# Reading a nanobody interface through its mutations

The target was a winged helix DNA-binding domain-containing protein.

Target sequence: MPDPGLDPVIHTEARLRVVSALSALGRGDRISFPRLQQLLDMTAGNLSTHLRRLEEADYVTITKTHEGRTPATYVELSDTGRAALDRYTRALRALLGGQL

Starting nanobody, numbered sequentially rather than by an antibody scheme: QVQLVQSGGGLVQAGGSLRLSCAASVRIDELFFWGWYRQAPGKQRELVADIPINGLIIYADSGKGRFTISRDNAKNTVYLQMNRLKPEDTAVYYCHALDLKNLGKVAWGQGTQVTVSS

A model of the two together, with the target as the first chain:
């Protein structure tokens, strides 16, 4: 069944890279902001902007905490975000099947 | 637009092996996914395997356990190793990729015939 819509929150190079990296983690696993920044080779401002857009859509969960006296920010793909990425990927594969 | 150049394929006896190759004109880290579909006569095109950019490889059930997809980032090339081939694997195999810098435009290779005789 074709799905003609591609989720505009995910359908950008930067945010697709973000959700894909998060999807590679196990369910319930999270990654620190600096580590995610390093993996994606993004500036802190750029990554923060994209994470805010994803959080507004409920696709990521951002947890701010302290490891002793040191503040830490962790990011994980939410259940809603995982479902959205799955729908997006299925929509792309449907387009592949229809374009040959 | 991304150019995909396939090589490999041909005629092989049942139980044999083949390795397909697909070279891309762009860097591997620009591609969201990269892999193969196949189409047998009179059938719809079906996914065989691909590697999404996050590295979580997907195999269709038909080749699971017999087919291995891999990539060589330095050569911008993806490989499909097909072992223990069966006559039902006979199809035209198409390399495909989606360019992150041009989402919505899918690249396809020229296709290569794989024929497995019993």
């Amino acid at each position: 069944m074709p799905d003609p819509g591609l989720d505009p929150v995910i359908h950008t190079e930067a945010r697709l890279r973000v959700v894909s990296a998060l999807s590679a983690l196990g369910r319930g696993d999270r990654i620190s902001f600096p580590r995610l920044q390093q993996l994606l080779d993004m500036t802190a401002g750029n990554l923060s902007t994209h994470l805010r857009r994803l959080e507004e859509a409920d696709y990521v969960t951002i947890t701010k905490t302290h490891e002793g006296r040191t503040p830490a920010t962790y990011v994980e793909l939410s259940d809603t975000g995982r479902a959205a990425l799955d729908r997006y990927t299925r929509a792309l594969r449907a387009l592949l099947g229809g374009q040959l | 637009q991304v150019q995909l150049v396939q090589s490999g394929g041909g005629l092989v006896q049942a139980g044999g092996s083949l390795r397909l190759s697909c070279a891309a004109s762009v860097r591997i880290d620009e591609l969201f996914f990269w892999g193969w579909y196949r189409q047998a006569p009179g059938k719809q095109r079906e996914l065989v395997a691909d590697i999404p950019i996050n590295g979580l490889i997907i195999y269709a059930d038909s080749g699971k356990g017999r087919f291995t997809i891999s990539r060589d980032n330095a050569k911008n090339t993806v490989y499909l190793q097909m072992n223990r081939l069966k006559p039902e694997d006979t199809a035209v195999y198409y390399c495909h990729a989606l360019d992150l810098k041009n989402l919505g435009k899918v690249a396809w290779g020229q296709g290569t015939q794989v024929t497995v005789s019993s």

All structures here were modeled, and every effect on binding is a prediction drawn from them, not a measurement.

## 1. I58N and D99E

The binder's Ile58, in CDR2, only grazed target Arg93, and its Asp99, in CDR3, had no stable contact. Together, I58N and D99E were predicted to improve binding, and this variant became the parent sequence.

Asn58 packed against Arg93, while Glu99 remained out of contact. A polar amide plausibly suited the charged arginine better than a hydrocarbon did, although this step could not separate the mutations.

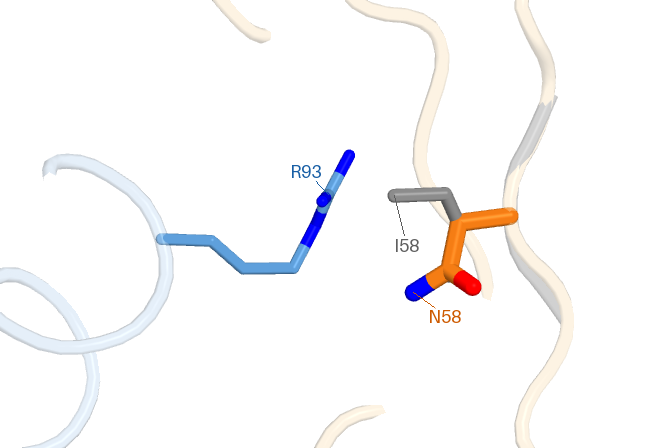
I58N beside target Arg93, with the old binder overlaid on the new pose: old side chain gray, new one orange, target residues blue. Here and below, any dashes link polar atoms that lie close in one sampled model; the text goes by what most predictions agree on, which may be fewer bonds.

## 2. F32W and F33Q

In CDR1, Phe32 lay against target Leu16, Tyr88, Thr89 and Leu92, and Phe33 against Thr89, Leu92, Arg93 and Leu96. Compared with the parent sequence, F32W with F33Q produced far looser predicted binding and was dropped.

No reliable pose emerged. Tryptophan may have crowded this largely nonpolar patch, or glutamine may have covered it poorly.

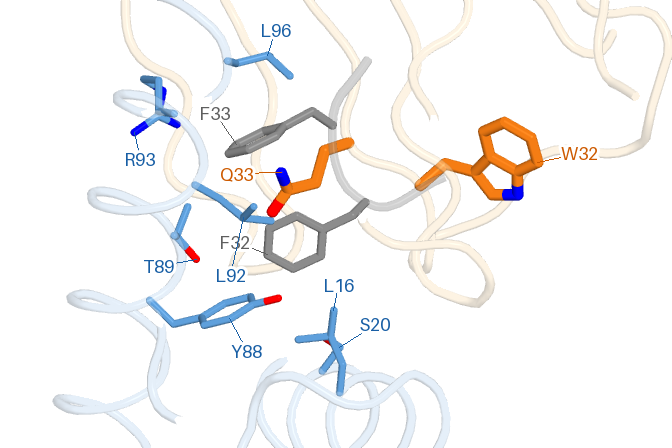
F32W and F33Q overlaid on the earlier pose, near target Leu16, Tyr88, Leu92 and Leu96.

## 3. D50Q, N58Q and L98W

In CDR2, Asp50 formed a salt bridge with target Arg93, which Asn58 also touched; Leu98 in CDR3 rested on target Leu92. With D50Q, N58Q and L98W, predicted binding moved sharply downward, so the parent sequence stayed.

Again the binder could not be placed with confidence. Removing the charge opposite Arg93 and adding a bulky indole beside Leu92 were both plausible causes.

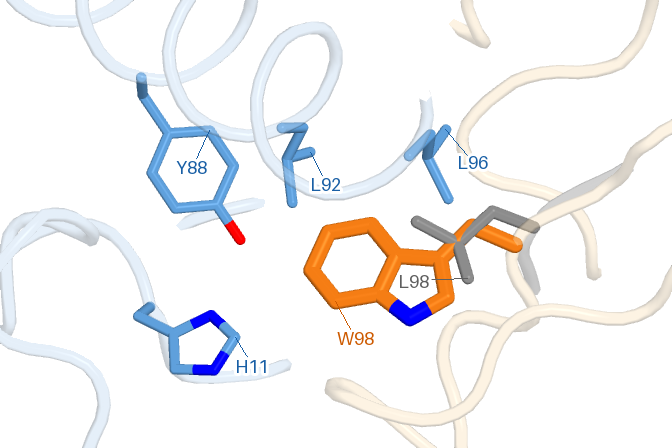
L98W with target His11, Tyr88, Leu92 and Leu96.

## 4. I53L

Ile53, in CDR2, touched target Ser20. Relative to the parent sequence, I53L was predicted to bind far better, and it was carried forward.

Leu53 reached target Leu16 and Arg17 as well as Ser20. Elsewhere, binder Lys101 gained a salt bridge to Glu13, while binder Glu30 lost both its salt bridge to Arg17 and its unfavorable proximity to Glu13. Leucine and isoleucine are isomers, so shape was the likely reason: leucine branches farther from the backbone and may have fitted the helix surface better.

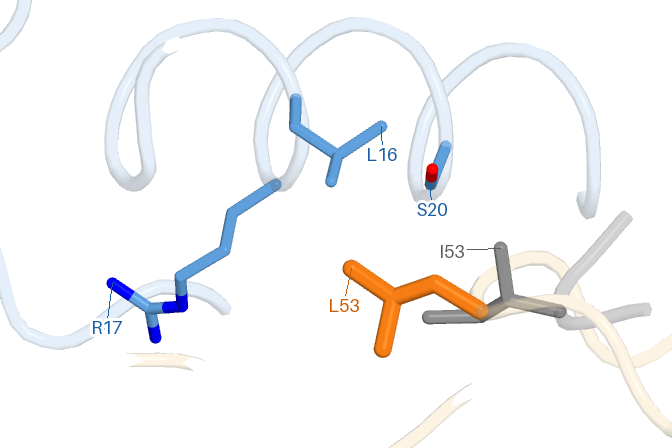
I53L against target Leu16, Arg17 and Ser20.

## 5. L31I

Leu31, in CDR1, made no lasting contact with the target. Were L31I adopted, the target would be held more weakly, according to the prediction, so leucine stayed.

Ile31 made no lasting contact either, but binder Leu53 lost Leu16 and Arg17, and binder Glu30 again approached the like-charged Glu13. The effect was presumably indirect, transmitted through the loop's conformation.

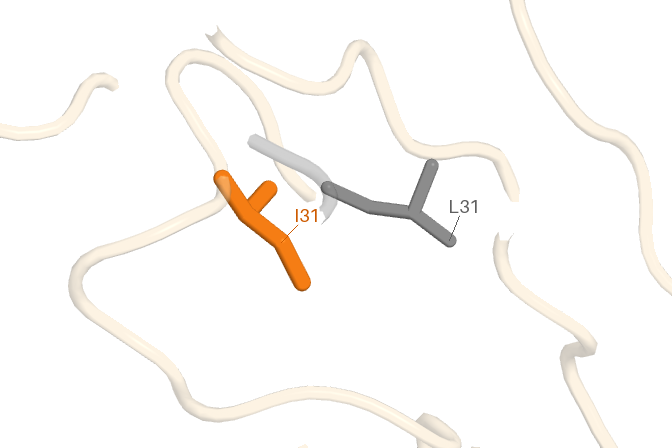
L31I, with no target residue close enough to be drawn.

## 6. F32Y and G104D

In the parent sequence, Phe32 rested on target Leu16, and Gly104 in CDR3 brushed target His11. F32Y with G104D was predicted to weaken binding greatly, and neither was kept.

Tyr32 touched Leu16, Tyr88 and Leu92 and hydrogen-bonded to Thr89, while Asp104 found no steady partner. The salt bridge from binder Lys101 to Glu13 disappeared. Burying a hydroxyl or losing glycine's flexibility may have cost more than the new hydrogen bond repaid.

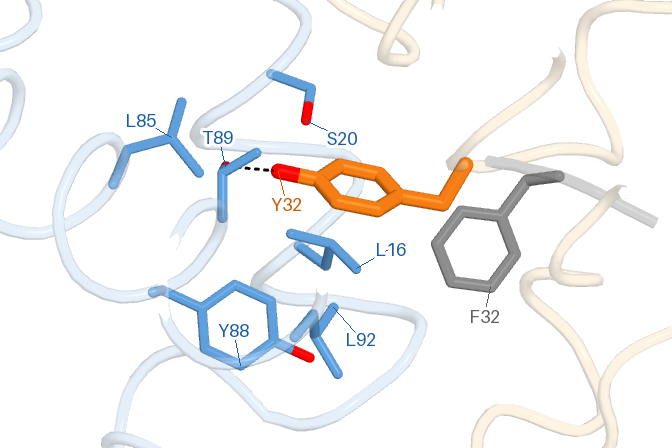
F32Y among target Leu16, Tyr88, Thr89 and Leu92.

## 7. E30N, F32Y and F33M

All three sites lay in CDR1. Glu30 had no stable partner, Phe32 touched target Leu16, and Phe33 covered Thr89, Leu92, Arg93 and Leu96. Against the parent sequence, E30N, F32Y and F33M produced much looser modeled binding and were set aside.

Asn30 stayed out of contact, Tyr32 again hydrogen-bonded to Thr89, and Met33 retained only Arg93. Tyrosine was common to this step and the previous one, which cast suspicion on it without isolating it.

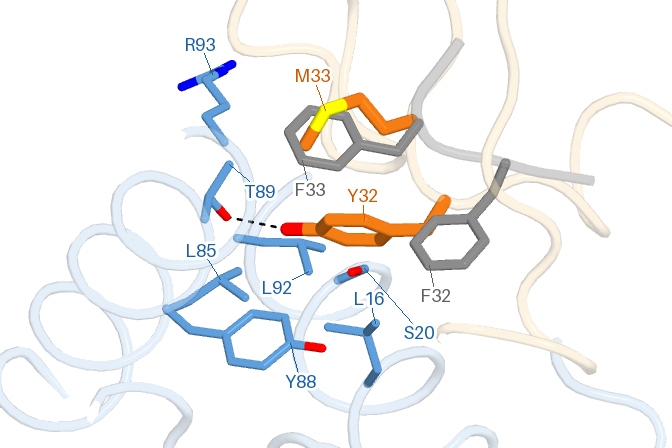
F32Y and F33M near target Leu16, Thr89, Leu92 and Arg93.

## 8. F33M, L98V and V106M

Phe33 spanned the target helix from Thr89 to Leu96. In CDR3, Leu98 touched target Leu92 and Leu96, and Val106 touched Leu96. For F33M, L98V and V106M together, the direction of predicted binding was upward, giving a new parent sequence.

Met33 packed on Arg93, and both Val98 and Met106 on Leu96. Binder Phe32 gained Tyr88 and Thr89, although binder Leu53 lost Leu16 and Arg17. Redistributing nonpolar bulk may have let the loops settle better, but no single mutation could be credited. Met33 was evidently acceptable in this company.

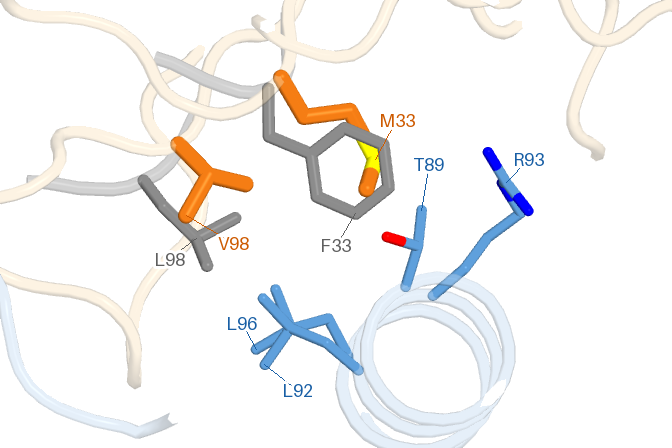
F33M and L98V along target Thr89, Leu92, Arg93 and Leu96.

## 9. F32V, L53F and L100W

Phe32 now contacted target Leu16, Tyr88, Thr89 and Leu92, and Leu53 touched Ser20. The binder's Leu100, in CDR3, lay across target Glu13, Leu16 and Arg17. Relative to the parent sequence, F32V with L53F and L100W was expected to bind far worse, and it was discarded.

Val32 scarcely reached Leu16. Phe53 touched Leu16, Ser20 and Leu85, Trp100 kept its predecessor's partners, and binder Asn54 lost its hydrogen bond to Ser23. Larger rings nearby apparently could not replace the one removed from position 32, and may have added crowding.

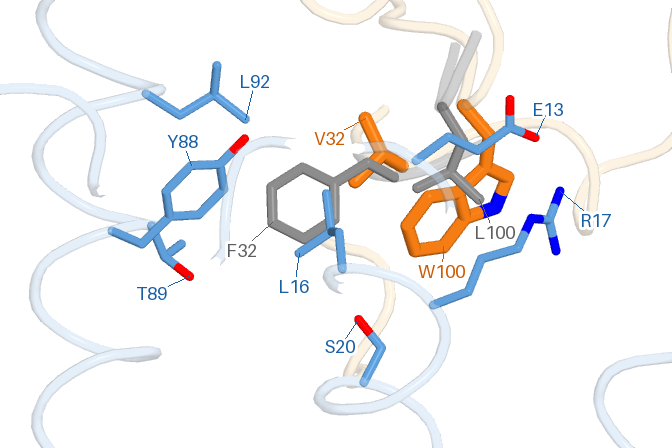
F32V and L100W with target Glu13, Leu16, Arg17, Tyr88 and Leu92.

## 10. P52Y and L100F

Pro52, in CDR2, sat against target Thr89, and binder Leu100 against Glu13, Leu16 and Arg17. With P52Y and L100F, the target was predicted to be held about equally tightly, so the parent sequence stood.

Tyr52 kept Thr89 and hydrogen-bonded to Arg93, but binder Asp50 lost its salt bridge to that arginine. Phe100 exchanged Glu13 for Ser20. Gains and losses may have canceled.

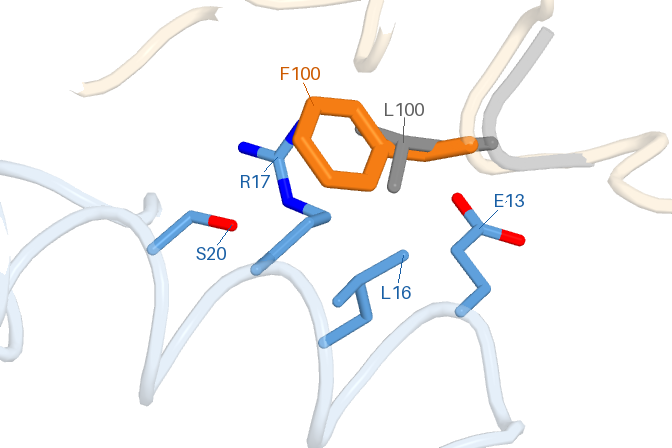
L100F beside target Glu13, Leu16, Arg17 and Ser20.

## 11. L53V

Leu53 packed against target Ser20. L53V was predicted to weaken binding greatly and was rejected.

Val53 still touched Ser20, but the neighboring Asn54 lost Ser20 and Ser23 and hydrogen-bonded to target Asp86 instead. A shorter side chain, branched at the beta carbon, probably seated CDR2 differently.

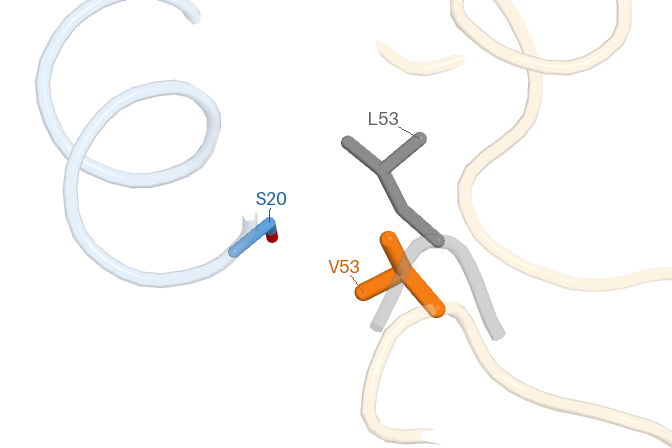
L53V next to target Ser20.

## 12. D29T and L53I

Asp29, in CDR1, made a backbone hydrogen bond to target Arg17, and Leu53 touched Ser20. Compared with the parent sequence, D29T with L53I produced looser computed binding and was not retained.

Both contacts survived, but binder Asn54 again lost Ser20 and Ser23. Steps 4 and 11 suggested that beta branching at position 53 was responsible, although removing a negative charge near Arg17 could have contributed.

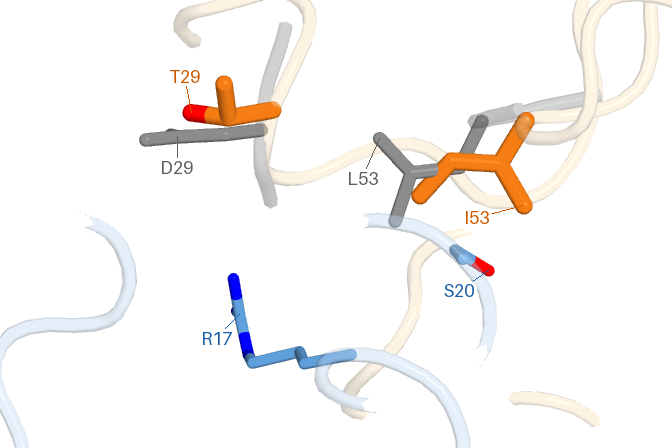
D29T and L53I with target Arg17 and Ser20.

## 13. D29R, F32V and L103P

Asp29 bonded through its backbone to target Arg17, Phe32 occupied the patch around Leu16 and Tyr88, and Leu103 in CDR3 touched His11 and Leu16. With D29R, F32V and L103P, predicted binding went steeply downward, leaving the parent sequence in place.

Arg29 brought positive charge close to Arg17, and the hydrogen bond was gone. Val32 lost Thr89, while Pro103 traded Leu16 for target Leu6. Repulsion, thinner packing and a stiffened loop were all possible contributors.

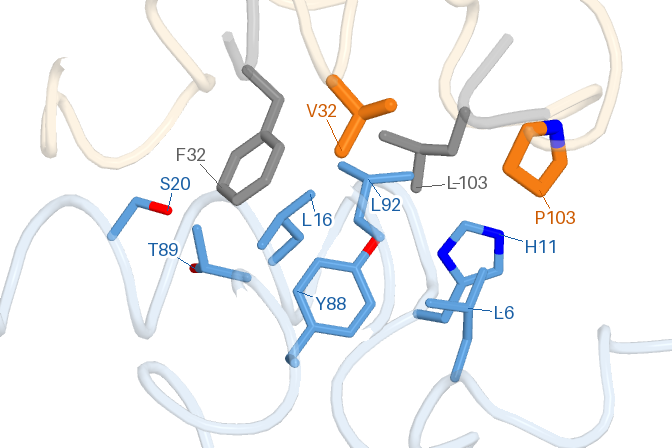
F32V and L103P near target Leu6, His11, Leu16, Tyr88 and Leu92.

## 14. L100A

The binder's Leu100 covered target Glu13, Leu16 and Arg17. Relative to the parent sequence, L100A was predicted to bind much worse, so leucine remained.

Ala100 lost Leu16 and only skimmed Glu13 and Arg17. Charged side chains have nonpolar stems, and a methyl group was probably too small to cover these and the adjacent leucine. That agreed with the apparent tolerance of phenylalanine in step 10.

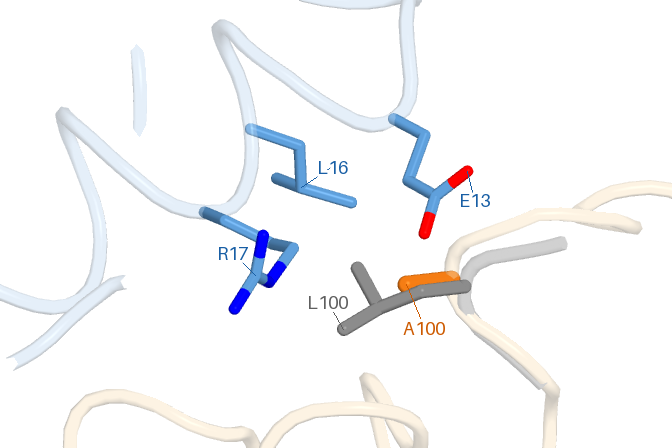
L100A facing target Glu13, Leu16 and Arg17.

## 15. N58I

Asn58 lay against target Arg93. Were N58I adopted, restoring the starting residue, the target would be held far more weakly by prediction; asparagine was kept.

Ile58 made only glancing contact with Arg93, and binder Asn54 lost its hydrogen bond to Ser23. This isolated reversal supported Asn58 as a source of the predicted gain in step 1, likely because its amide suited the polar surroundings of the arginine.

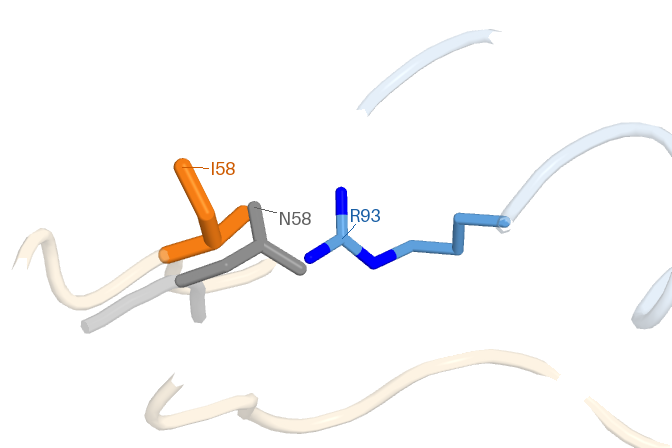
N58I beside target Arg93.

## 16. P52L

Pro52 touched target Thr89. P52L had essentially no effect on predicted binding, and the parent sequence was unchanged.

Leu52 touched the same threonine, with small packing shifts elsewhere. Together with step 10, this suggested that the site accepted varied side chains and did not depend on proline's rigidity.

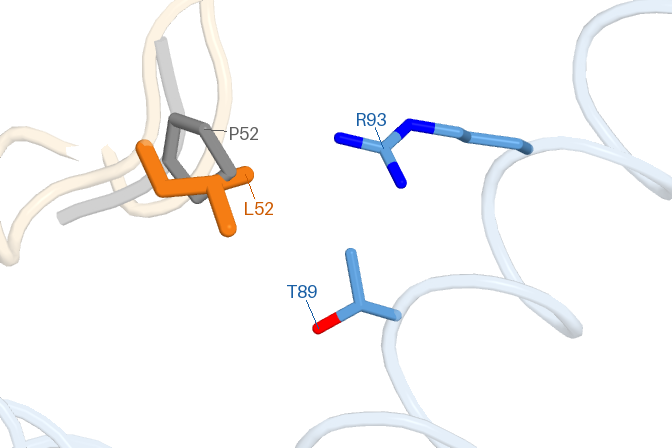
P52L near target Thr89 and Arg93.

## 17. F32V and N54Q

Phe32 contacted target Leu16, Tyr88, Thr89 and Leu92. Asn54, in CDR2, packed on Ser20, Ser23 and Leu85 and hydrogen-bonded to Ser23. Compared with the parent sequence, F32V with N54Q produced far looser predicted binding and was dropped.

Val32 retained only Leu16. Gln54 touched Ser20, Ser23 and Ala24 without the hydrogen bond, perhaps because its extra methylene displaced the amide. Either loss could have mattered.

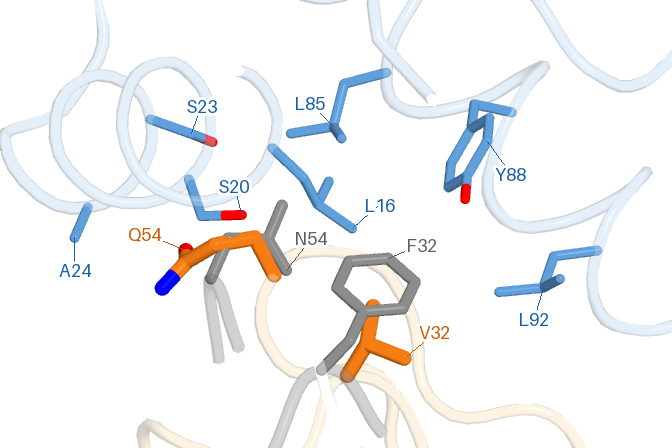
F32V and N54Q with target Leu16, Ser20, Ser23, Ala24 and Tyr88.

## The resulting design

The best design came from step 8 and carried F33M, I53L, N58 in place of Ile58, L98V, D99E and V106M. Its interface was modeled with confidence, and it was predicted to bind far better than the starting nanobody.

Final sequence: QVQLVQSGGGLVQAGGSLRLSCAASVRIDELFMWGWYRQAPGKQRELVADIPLNGLINYADSGKGRFTISRDNAKNTVYLQMNRLKPEDTAVYYCHAVELKNLGKMAWGQGTQVTVSS

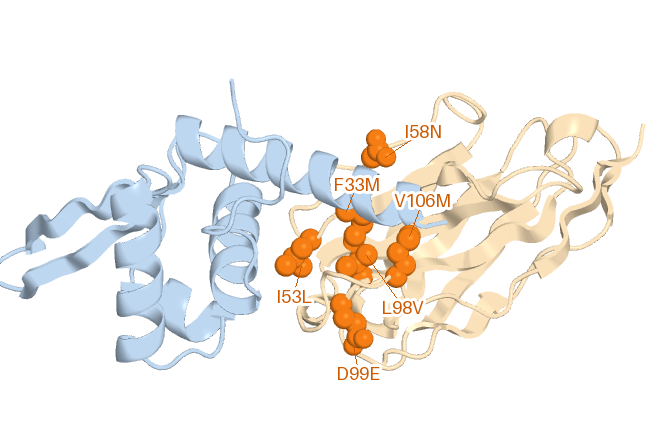
The whole final complex, with the target pale blue, the binder pale orange and side chains that differ from the start as orange spheres.

## What this target wants from a binder

The predictions favored nonpolar coverage of the target's helices, bordered by well-placed polar groups. Single mutations gave the clearest evidence: leucine at binder position 53 against Ser20, asparagine at 58 against Arg93, and a substantial hydrophobic side chain at 100 across Glu13, Leu16 and Arg17.

Combined mutations pointed to phenylalanine at binder position 32, against Leu16, Tyr88, Thr89 and Leu92. Every variant that replaced it fared far worse in prediction, though none changed it alone. Met33, Val98 and Met106 were favored as a set, covering target Arg93 and Leu96. The models also supported keeping binder Asp50 for its salt bridge to Arg93 and Asn54 for its hydrogen bond to Ser23, with neither tested in isolation. Position 52 was permissive.

The predictions argued against beta-branched residues at binder position 53, alanine at 100, isoleucine at 31 or 58 and, less certainly, positive charge near target Arg17. They rewarded overall fit more than any added contact, since variants that gained a hydrogen bond often did no better.